The binder covered a patch on a PBP domain-containing protein from Eubacteriales: an exposed strand, lined with both greasy and polar side chains, and the helices and loops beside it. The binder was a nanobody, numbered here sequentially along its chain.

Target sequence: MEKEEGHMTPNMERGARIIIHEWVKVRAWDKVLIVTSKEYLAEAKAMEKEASGKARSVNTLLVENKGRHVGIFFDDNEAVFDPYTAIIAATEYSLVTTKAAKRAIQRHKKFLSLPLATNDGRSFLEYDFLTMDTKKSRLMAKAFIKYLKYSEKVRVTTPAGTDMMFYKVGRDPGFFLTEF

Starting nanobody: QVQLVESGGGLVQTGGSLRLSCAASGRNVIIVAMGWFRQAPGKEREFVSSISWFSGRTFYANSVKGRFTISRDNAKNTVYLQMNSLKAEDTAVYYCAAQTVISDNSRKIEKYNYWGQGTQVTVSS

Co-folded model of the target and the binder:
Amino acid sequence: MEKEEGHMTPNMERGARIIIHEWVKVRAWDKVLIVTSKEYLAEAKAMEKEASGKARSVNTLLVENKGRHVGIFFDDNEAVFDPYTAIIAATEYSLVTTKAAKRAIQRHKKFLSLPLATNDGRSFLEYDFLTMDTKKSRLMAKAFIKYLKYSEKVRVTTPAGTDMMFYKVGRDPGFFLTEF
Amino acid sequence: QVQLVESGGGLVQTGGSLRLSCAASGRNVIIVAMGWFRQAPGKEREFVSSISWFSGRTFYANSVKGRFTISRDNAKNTVYLQMNSLKAEDTAVYYCAAQTVISDNSRKIEKYNYWGQGTQVTVSS
């Protein structure tokens, strides 16, 4: 069942601040591209709003929620990420294996694959684990990065019943892959 | 949001030429294709031509192939439709459209999510 468009919530805005400033670490010189689908427009707008207060530019590229056409586009248009310094791929299907994503990662662009789909219909940005105190958040991020160096995927569960898979991306452990 | 502004419509005799332009403006949304559709009185809106923004690939309806040429200026976010050898059957309101969602098709009306207000093209004998 496809997720319907939702409304931006305070918890989404809180999550977006964390993703933009602590995970991706957007700076004033960054040219940010958010890749997402119609179903996740509220989450994308929350991240766009937060990034726009800091980055040099913020753009959104929309993809259909379904299937292989998205992957084919990013294989056929390898240079699509070239104008940007930071890419947040908030798509249901991972873009990491595409030629465009590999090119961006090889060029040391900031690249985050973000799992927005959840089992309970809530936005990933709304989960409380994102708000762990700075010490706990730093330890959790270090554990994720270390764990990703030695494994292909990481499973994350929450008390709300969310069950998500993260796949390792390239040589820069500051980025997370998402796939269900 | 994307705004589309068409220009170049008008009255022309059979066999003549017109050049339509469509300028796209807006922030934070990337165009992946632009196209032209037309609607004659009493008929459904139909595909005329499109161009894929990143690849430059072009598509044409069979009824206009060889007579119409679509082109683009990426720096200006503008698409052009050069219409040559115009026929009475080309009389219609021509609509510019933008596709901002990556999909597998740039010929289908439902894949276009932003539309101009249209410009009248009238071909008289």
């Amino acid at each position: 069942m496809e997720k319907e468009e939702g409304h931006m919530t305070p918890n989404m805005e809180r999550g977006a601040r964390i993703i933009i400033h602590e995970w991706v670490k957007v700076r004033a010189w960054d040219k940010v591209l958010i890749v997402t689908s119609k179903e996740y427009l509220a989450e994308a707008k929350a991240m766009e709003k937060e990034a726009s207060g800091k980055a040099r530019s913020v753009n959104t590229l929309l993809v259909e929620n379904k299937g292989r056409h998205v992957g084919i586009f990013f294989d056929d248009n390898e240079a699509v990420f070239d104008p940007y310094t930071a890419i947040i791929a908030a798509t249901e299907y991972s873009l990491v294996t595409t030629k465009a994503a590999k090119r961006a990662i090889q060029r040391h662009k900031k690249f985050l694959s973000l799992p927005l789909a959840t089992n309970d219909g809530r936005s990933f940005l709304e989960y409380d684990f994102l708000t762990m105190d700075t010490k706990k958040s730093r330890l959790m991020a270090k554990a994720f990065i270390k764990y990703l160096k030695y494994s292909e995927k990481v499973r994350v569960t929450t008390p709300a019943g969310t069950d998500m898979m993260f796949y390792k991306v390239g040589r820069d452990p500051g980025f997370f892959l998402t796939e269900f | 949001q994307v705004q589309l502004v068409e220009s170049g419509g008008g009255l022309v005799q059979t066999g003549g030429s017109l050049r339509l332009s469509c300028a796209a403006s807006g922030r934070n949304v990337i165009i992946v294709a632009m196209g032209w559709f037309r609607q004659a009185p009493g008929k459904e809106r139909e595909f005329v031509s499109s161009i894929s923004w990143f690849s430059g690939r072009t598509f044409y309806a069979n009824s206009v192939k060889g007579r119409f040429t679509i082109s683009r200026d990426n720096a200006k976010n503008t698409v052009y439709l050069q219409m040559n050898s115009l026929k009475a059957e080309d009389t219609a309101v021509y609509y510019c459209a933008a596709q901002t969602v990556i999909s597998d098709n740039s010929r289908k009306i439902e894949k276009y999510n932003y539309w101009g207000q249209g410009t009248q093209v009238t071909v008289s004998s």

The nanobody's CDR1 and CDR3 loops lay along the target strand from N59 to its end at E64, making backbone hydrogen bonds, while CDR2 rested near target F73 and V80. Every structure described here, and every gain, loss or tie, was computed rather than measured. Each trial altered the baseline, the best design so far.

## Trial 1: positions 30 and 57

The changes were I30→F in CDR1 and R57→G in CDR2. I30 had packed against target N59, T60 and L61 and hydrogen-bonded to the T60 backbone; R57 had no steady contact.

Introducing them was predicted to lower binding greatly, so the baseline stood. F30 touched target L61 and V80 but lost the backbone bond, suggesting that the ring pushed CDR1 off the strand. Glycine may also have loosened CDR2.

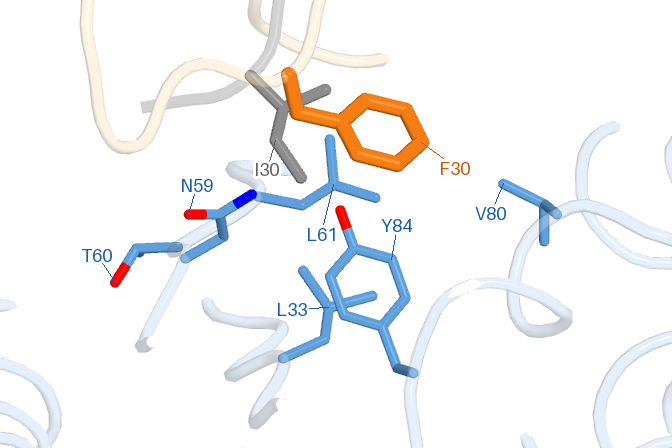
Binder change I30→F near target T60, L61 and V80, with the old side chain gray, the new one orange and target residues blue. Only one of the repeated predictions is pictured each time, with dashes for its possible hydrogen bonds; a bond that most other predictions lack is treated as absent in the text.

## Trial 2: positions 54 and 104

This trial combined F54→V in CDR2 with D104→F in CDR3. F54 had rested on target F73, N77 and V80, and D104 on target H69, close to the like-charged E64.

The pair underperformed the baseline in the predictions and was dropped. F104 still met H69, and binder R57 gained a salt bridge to target D76, but V54 no longer reached F73. Losing that aromatic packing was a plausible cost.

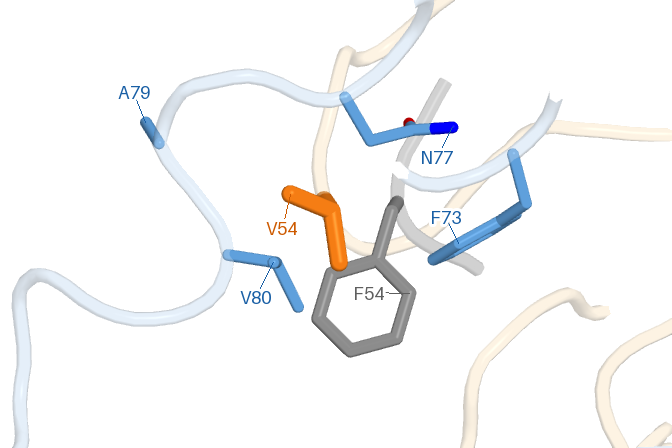
F54→V beside target F73, N77 and V80.

## Trial 3: positions 102 and 104

I102→M accompanied D104→N. I102 had anchored CDR3, bonding to the backbone of target L62 and E64 and packing against L61, V63, F73 and F74.

Calculations indicated that these changes disfavored complex formation, and neither was kept. M102 retained its backbone bonds but lost L61, while N104 hydrogen-bonded to target H69. Flexible methionine may have suited the strand less well than a β-branched residue.

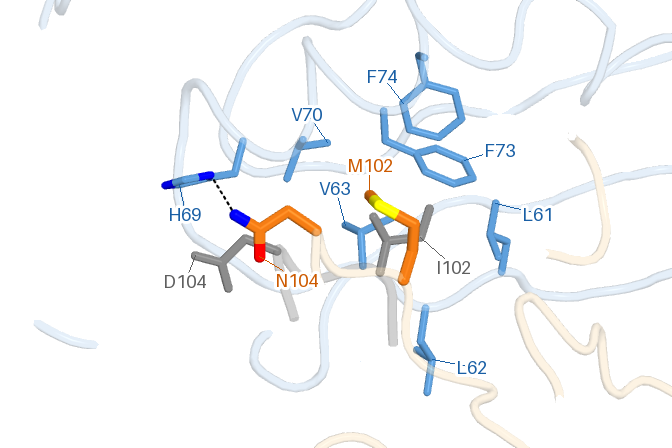
I102→M and D104→N near target V63, H69, F73 and F74.

## Trial 4: positions 30 and 101

I30→F returned, now with V101→K in CDR3. I30 had sat on target N59 through L61, and V101 on L62, V63 and E64.

This sequence was predicted to bind far more loosely and was discarded. It had no reliable modelled placement, so contacts could not explain the result, although both changes put larger residues against the strand.

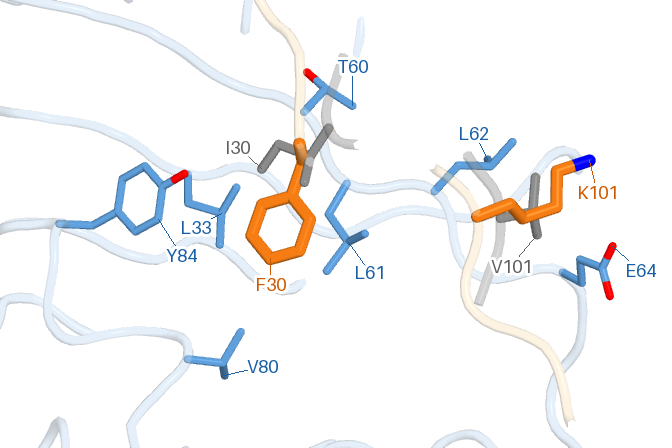
I30→F and V101→K along target T60, L61, L62 and E64.

## Trial 5: positions 102 and 113

I102→V shortened the residue touching target L61, V63, F73 and F74, and N113→D altered a CDR3 residue without a steady contact.

With these changes, the binder was predicted to hold the target more firmly, and it became the baseline. V102 kept the backbone bonds and the packing on V63 and F73, while D113 grazed target K38. Valine may have fitted more comfortably, or aspartate may have attracted the lysine; the trial did not separate them.

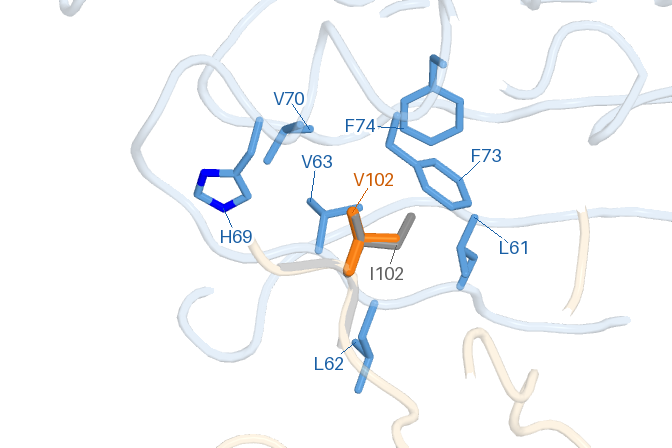
I102→V beside target L61, V63, F73 and F74.

## Trial 6: positions 100 and 101

T100→E and V101→R placed charges in CDR3. T100 had only brushed target L62, whereas V101 had packed along L62, V63 and E64.

Introducing them was expected to lower binding sharply, and the baseline remained. Both new residues touched L62, and R101 formed a salt bridge with target E64. However, R101 lost V63 and approached the positive target K38, which may have outweighed the bridge.

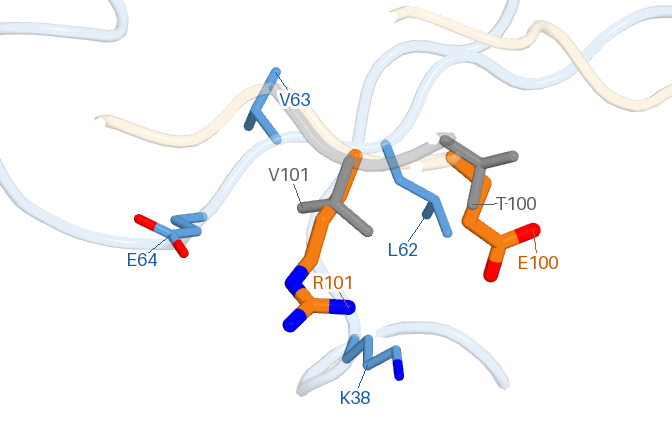
T100→E and V101→R near target K38, L62 and E64.

## Trial 7: positions 100 and 102

T100→Y was paired with V102→N. T100 had lain at the edge of target L62, and V102 against V63 and F73.

The pair fell far below the baseline in predicted binding and was set aside. Y100 scarcely touched L62, and N102 preserved valine's contacts. Contacts alone gave no explanation, but burying a polar amide against greasy side chains was probably costly.

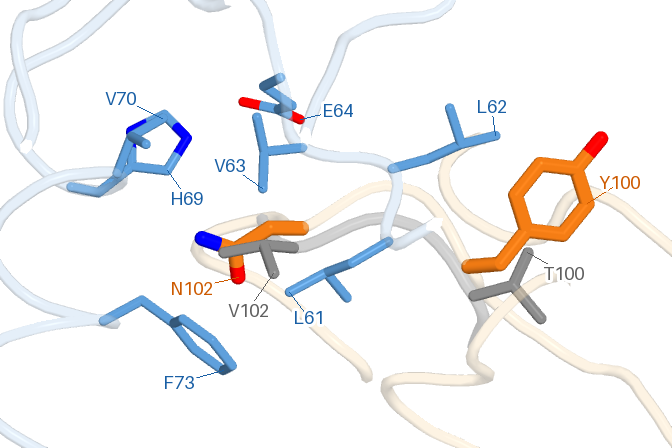
T100→Y and V102→N near target L62, V63 and F73.

## Trial 8: positions 28 and 30

N28→T and I30→V both lay in CDR1. In the baseline, each old residue bonded to the backbone of target T60, and I30 also packed on N59, T60 and L61.

Calculations indicated that the changes favored complex formation, and both entered the baseline. The T60 bonds survived, V30 packed on T60 and L61, and binder T28 and R27 gained backbone-mediated hydrogen bonds to target N59. Together, the small β-branched residues may have let the loop settle closer to the strand.

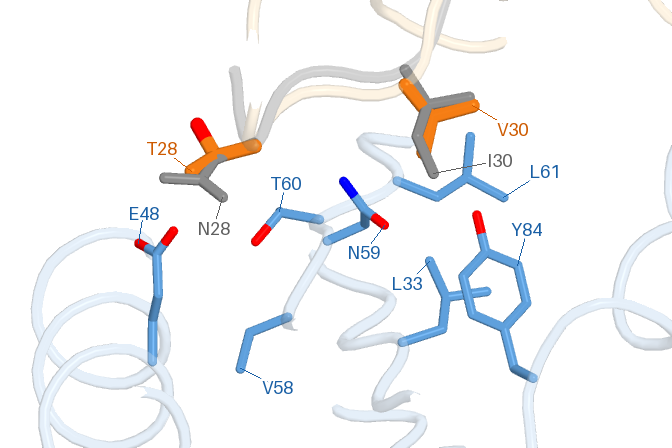
N28→T and I30→V along target N59, T60 and L61.

## Trial 9: positions 30 and 111

V30→T added a hydroxyl beside target T60 and L61, while K111→R replaced the CDR3 lysine that formed a salt bridge with target E64.

This sequence was modelled as binding more loosely and was not retained. R111 kept the bridge and T30 added a hydrogen bond to the T60 backbone, but binder R27 and T28 lost their bonds to target N59. A polar residue at position 30 may have shifted the loop.

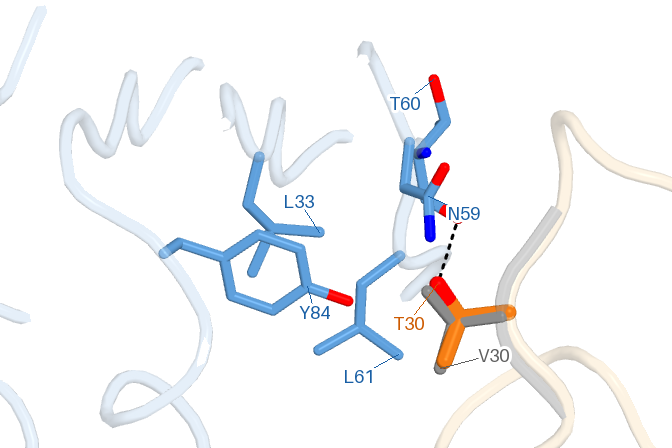
V30→T beside target N59, T60 and L61.

## Trial 10: positions 104 and 105

The changes were D104→P and N105→D. D104 had touched target H69 near E64, and N105 had no steady partner.

With them, the binder was predicted to hold about as firmly, leaving the baseline in place. P104 still packed on H69, and D105 remained free. Relief of charge repulsion may have been offset as binder V102 lost its backbone bond to target E64 and S103 lost its packing there.

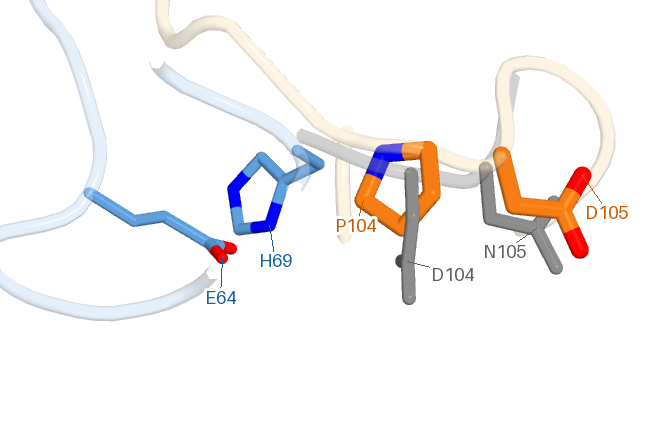
D104→P and N105→D near target E64 and H69.

## Trial 11: positions 30 and 103

V30→L and S103→Q enlarged residues that had packed on target T60 and L61, and on target E64, respectively.

Introducing them was predicted to leave binding roughly intact, so the baseline was unchanged. L30 reached target L33 and kept the T60 backbone bond, which suggested room for leucine. Against that, binder R27 lost its bond to target N59, and Q103 only skimmed E64 and H69.

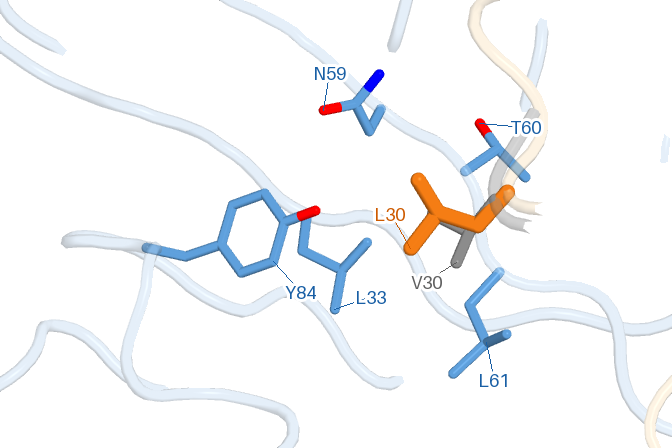
V30→L near target L33, N59 and L61.

## Trial 12: positions 28 and 104

T28→K came with D104→E. T28 had made backbone-mediated bonds to target N59 and T60, and D104 had rested on target H69.

The computed result roughly matched the baseline, which was kept. K28 made the same bonds and E104 still touched H69, suggesting that neither contact required a particular side chain.

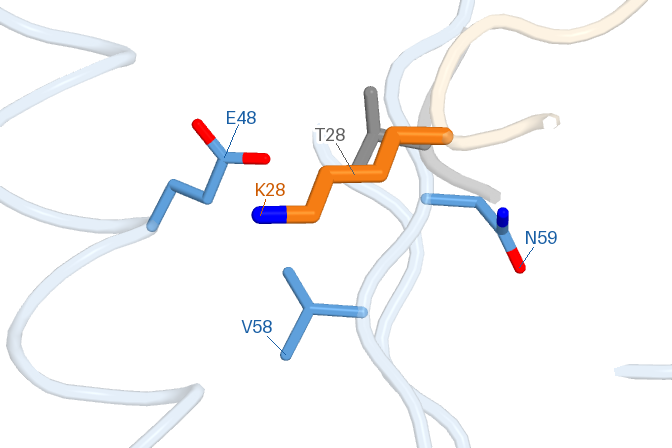
T28→K near target E48, V58 and N59.

## Trial 13: positions 27 and 103

R27→S altered a CDR1 residue bonded to target N59, and S103→T altered one packed on target E64.

Calculations indicated a roughly neutral effect on complex formation, and the baseline stayed. S27 lost steady contact, T103 kept E64, and binder T28 gained a hydrogen bond to target E48. The contact at position 27 thus seemed replaceable.

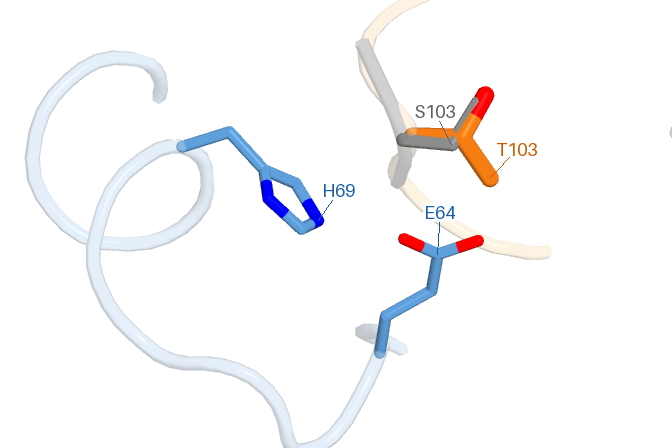
S103→T beside target E64 and H69.

## Trial 14: positions 30 and 101

V30→I restored the original residue over target T60 and L61, while V101→R replaced the valine lying on target L62 through E64.

This sequence was predicted to bind more loosely and was dropped. I30 regained packing on N59, and R101 again bridged to E64 while losing V63. Every design with a long, positive residue at 101 had now fared worse, hinting that compact packing mattered more, though none isolated that change.

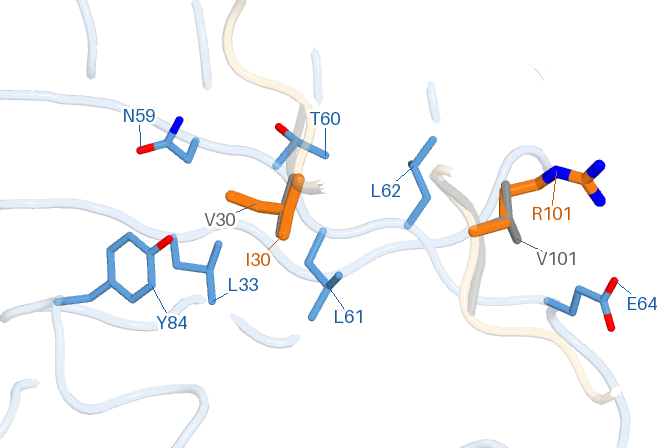
V30→I and V101→R along target N59, L61, L62 and E64.

## Trial 15: positions 27 and 30

R27→S was combined with V30→P. R27 had bonded to target N59, and V30 to the backbone of target T60.

With these changes, the binder was expected to hold less firmly, so the baseline remained. P30 packed on N59 and L61, but S27 made no steady contact, binder residues 28 and 30 lost their T60 backbone bonds, and F54 left target F73. Proline, which lacks a backbone amide hydrogen, was the likelier cause, since R27→S had been tolerated in trial 13.

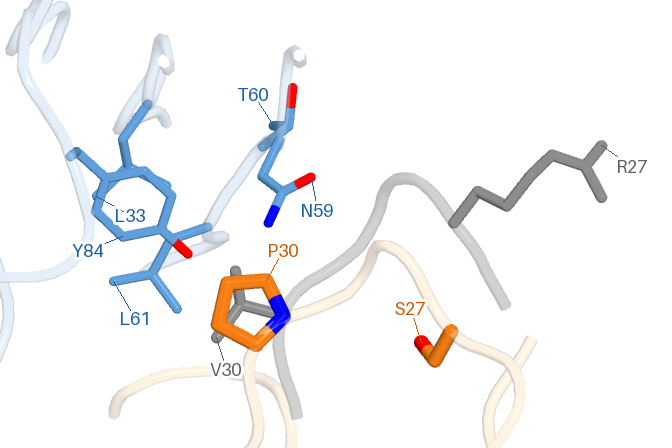
V30→P and R27→S, with target N59, T60 and L61.

## What the target favored

The best design was that of trial 8, carrying N28→T, I30→V, I102→V and N113→D. Its predicted binding was far better than that of the starting nanobody, with moderate confidence in the modelled interface.

Final nanobody: QVQLVESGGGLVQTGGSLRLSCAASGRTVVIVAMGWFRQAPGKEREFVSSISWFSGRTFYANSVKGRFTISRDNAKNTVYLQMNSLKAEDTAVYYCAAQTVVSDNSRKIEKYDYWGQGTQVTVSS

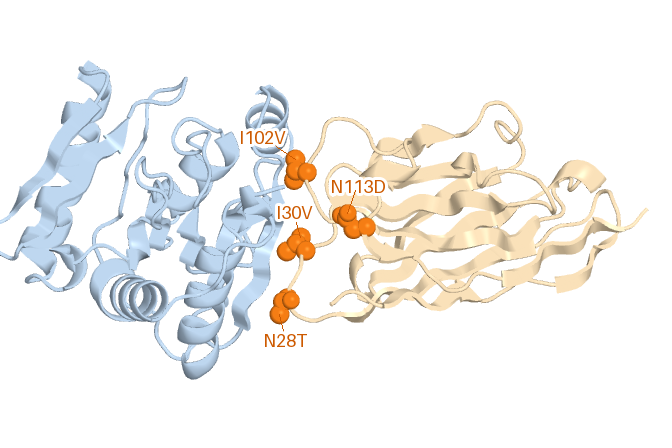
The final complex, with the target pale blue, the binder pale orange and side chains that differ from the start as orange spheres.

The predictions favored backbone pairing with the target strand: binder positions 28 and 30 with target T60, and position 102 with target L62 and E64. Compact, nonpolar side chains suited binder positions 30, 101 and 102, with valine at each in the best design. Aromatic F54 against target F73 and a positive residue at 111 facing target E64 completed the interface, while positions 27, 28, 103 and 104 accepted some variety.

Because changes came in pairs, individual effects remained inferences. Even so, the predictions argued against phenylalanine, proline or threonine at binder position 30, shrinking F54, long positive residues at 101, and methionine or asparagine at 102. An added salt bridge or hydrogen bond did not appear to repay a poorer fit along the strand.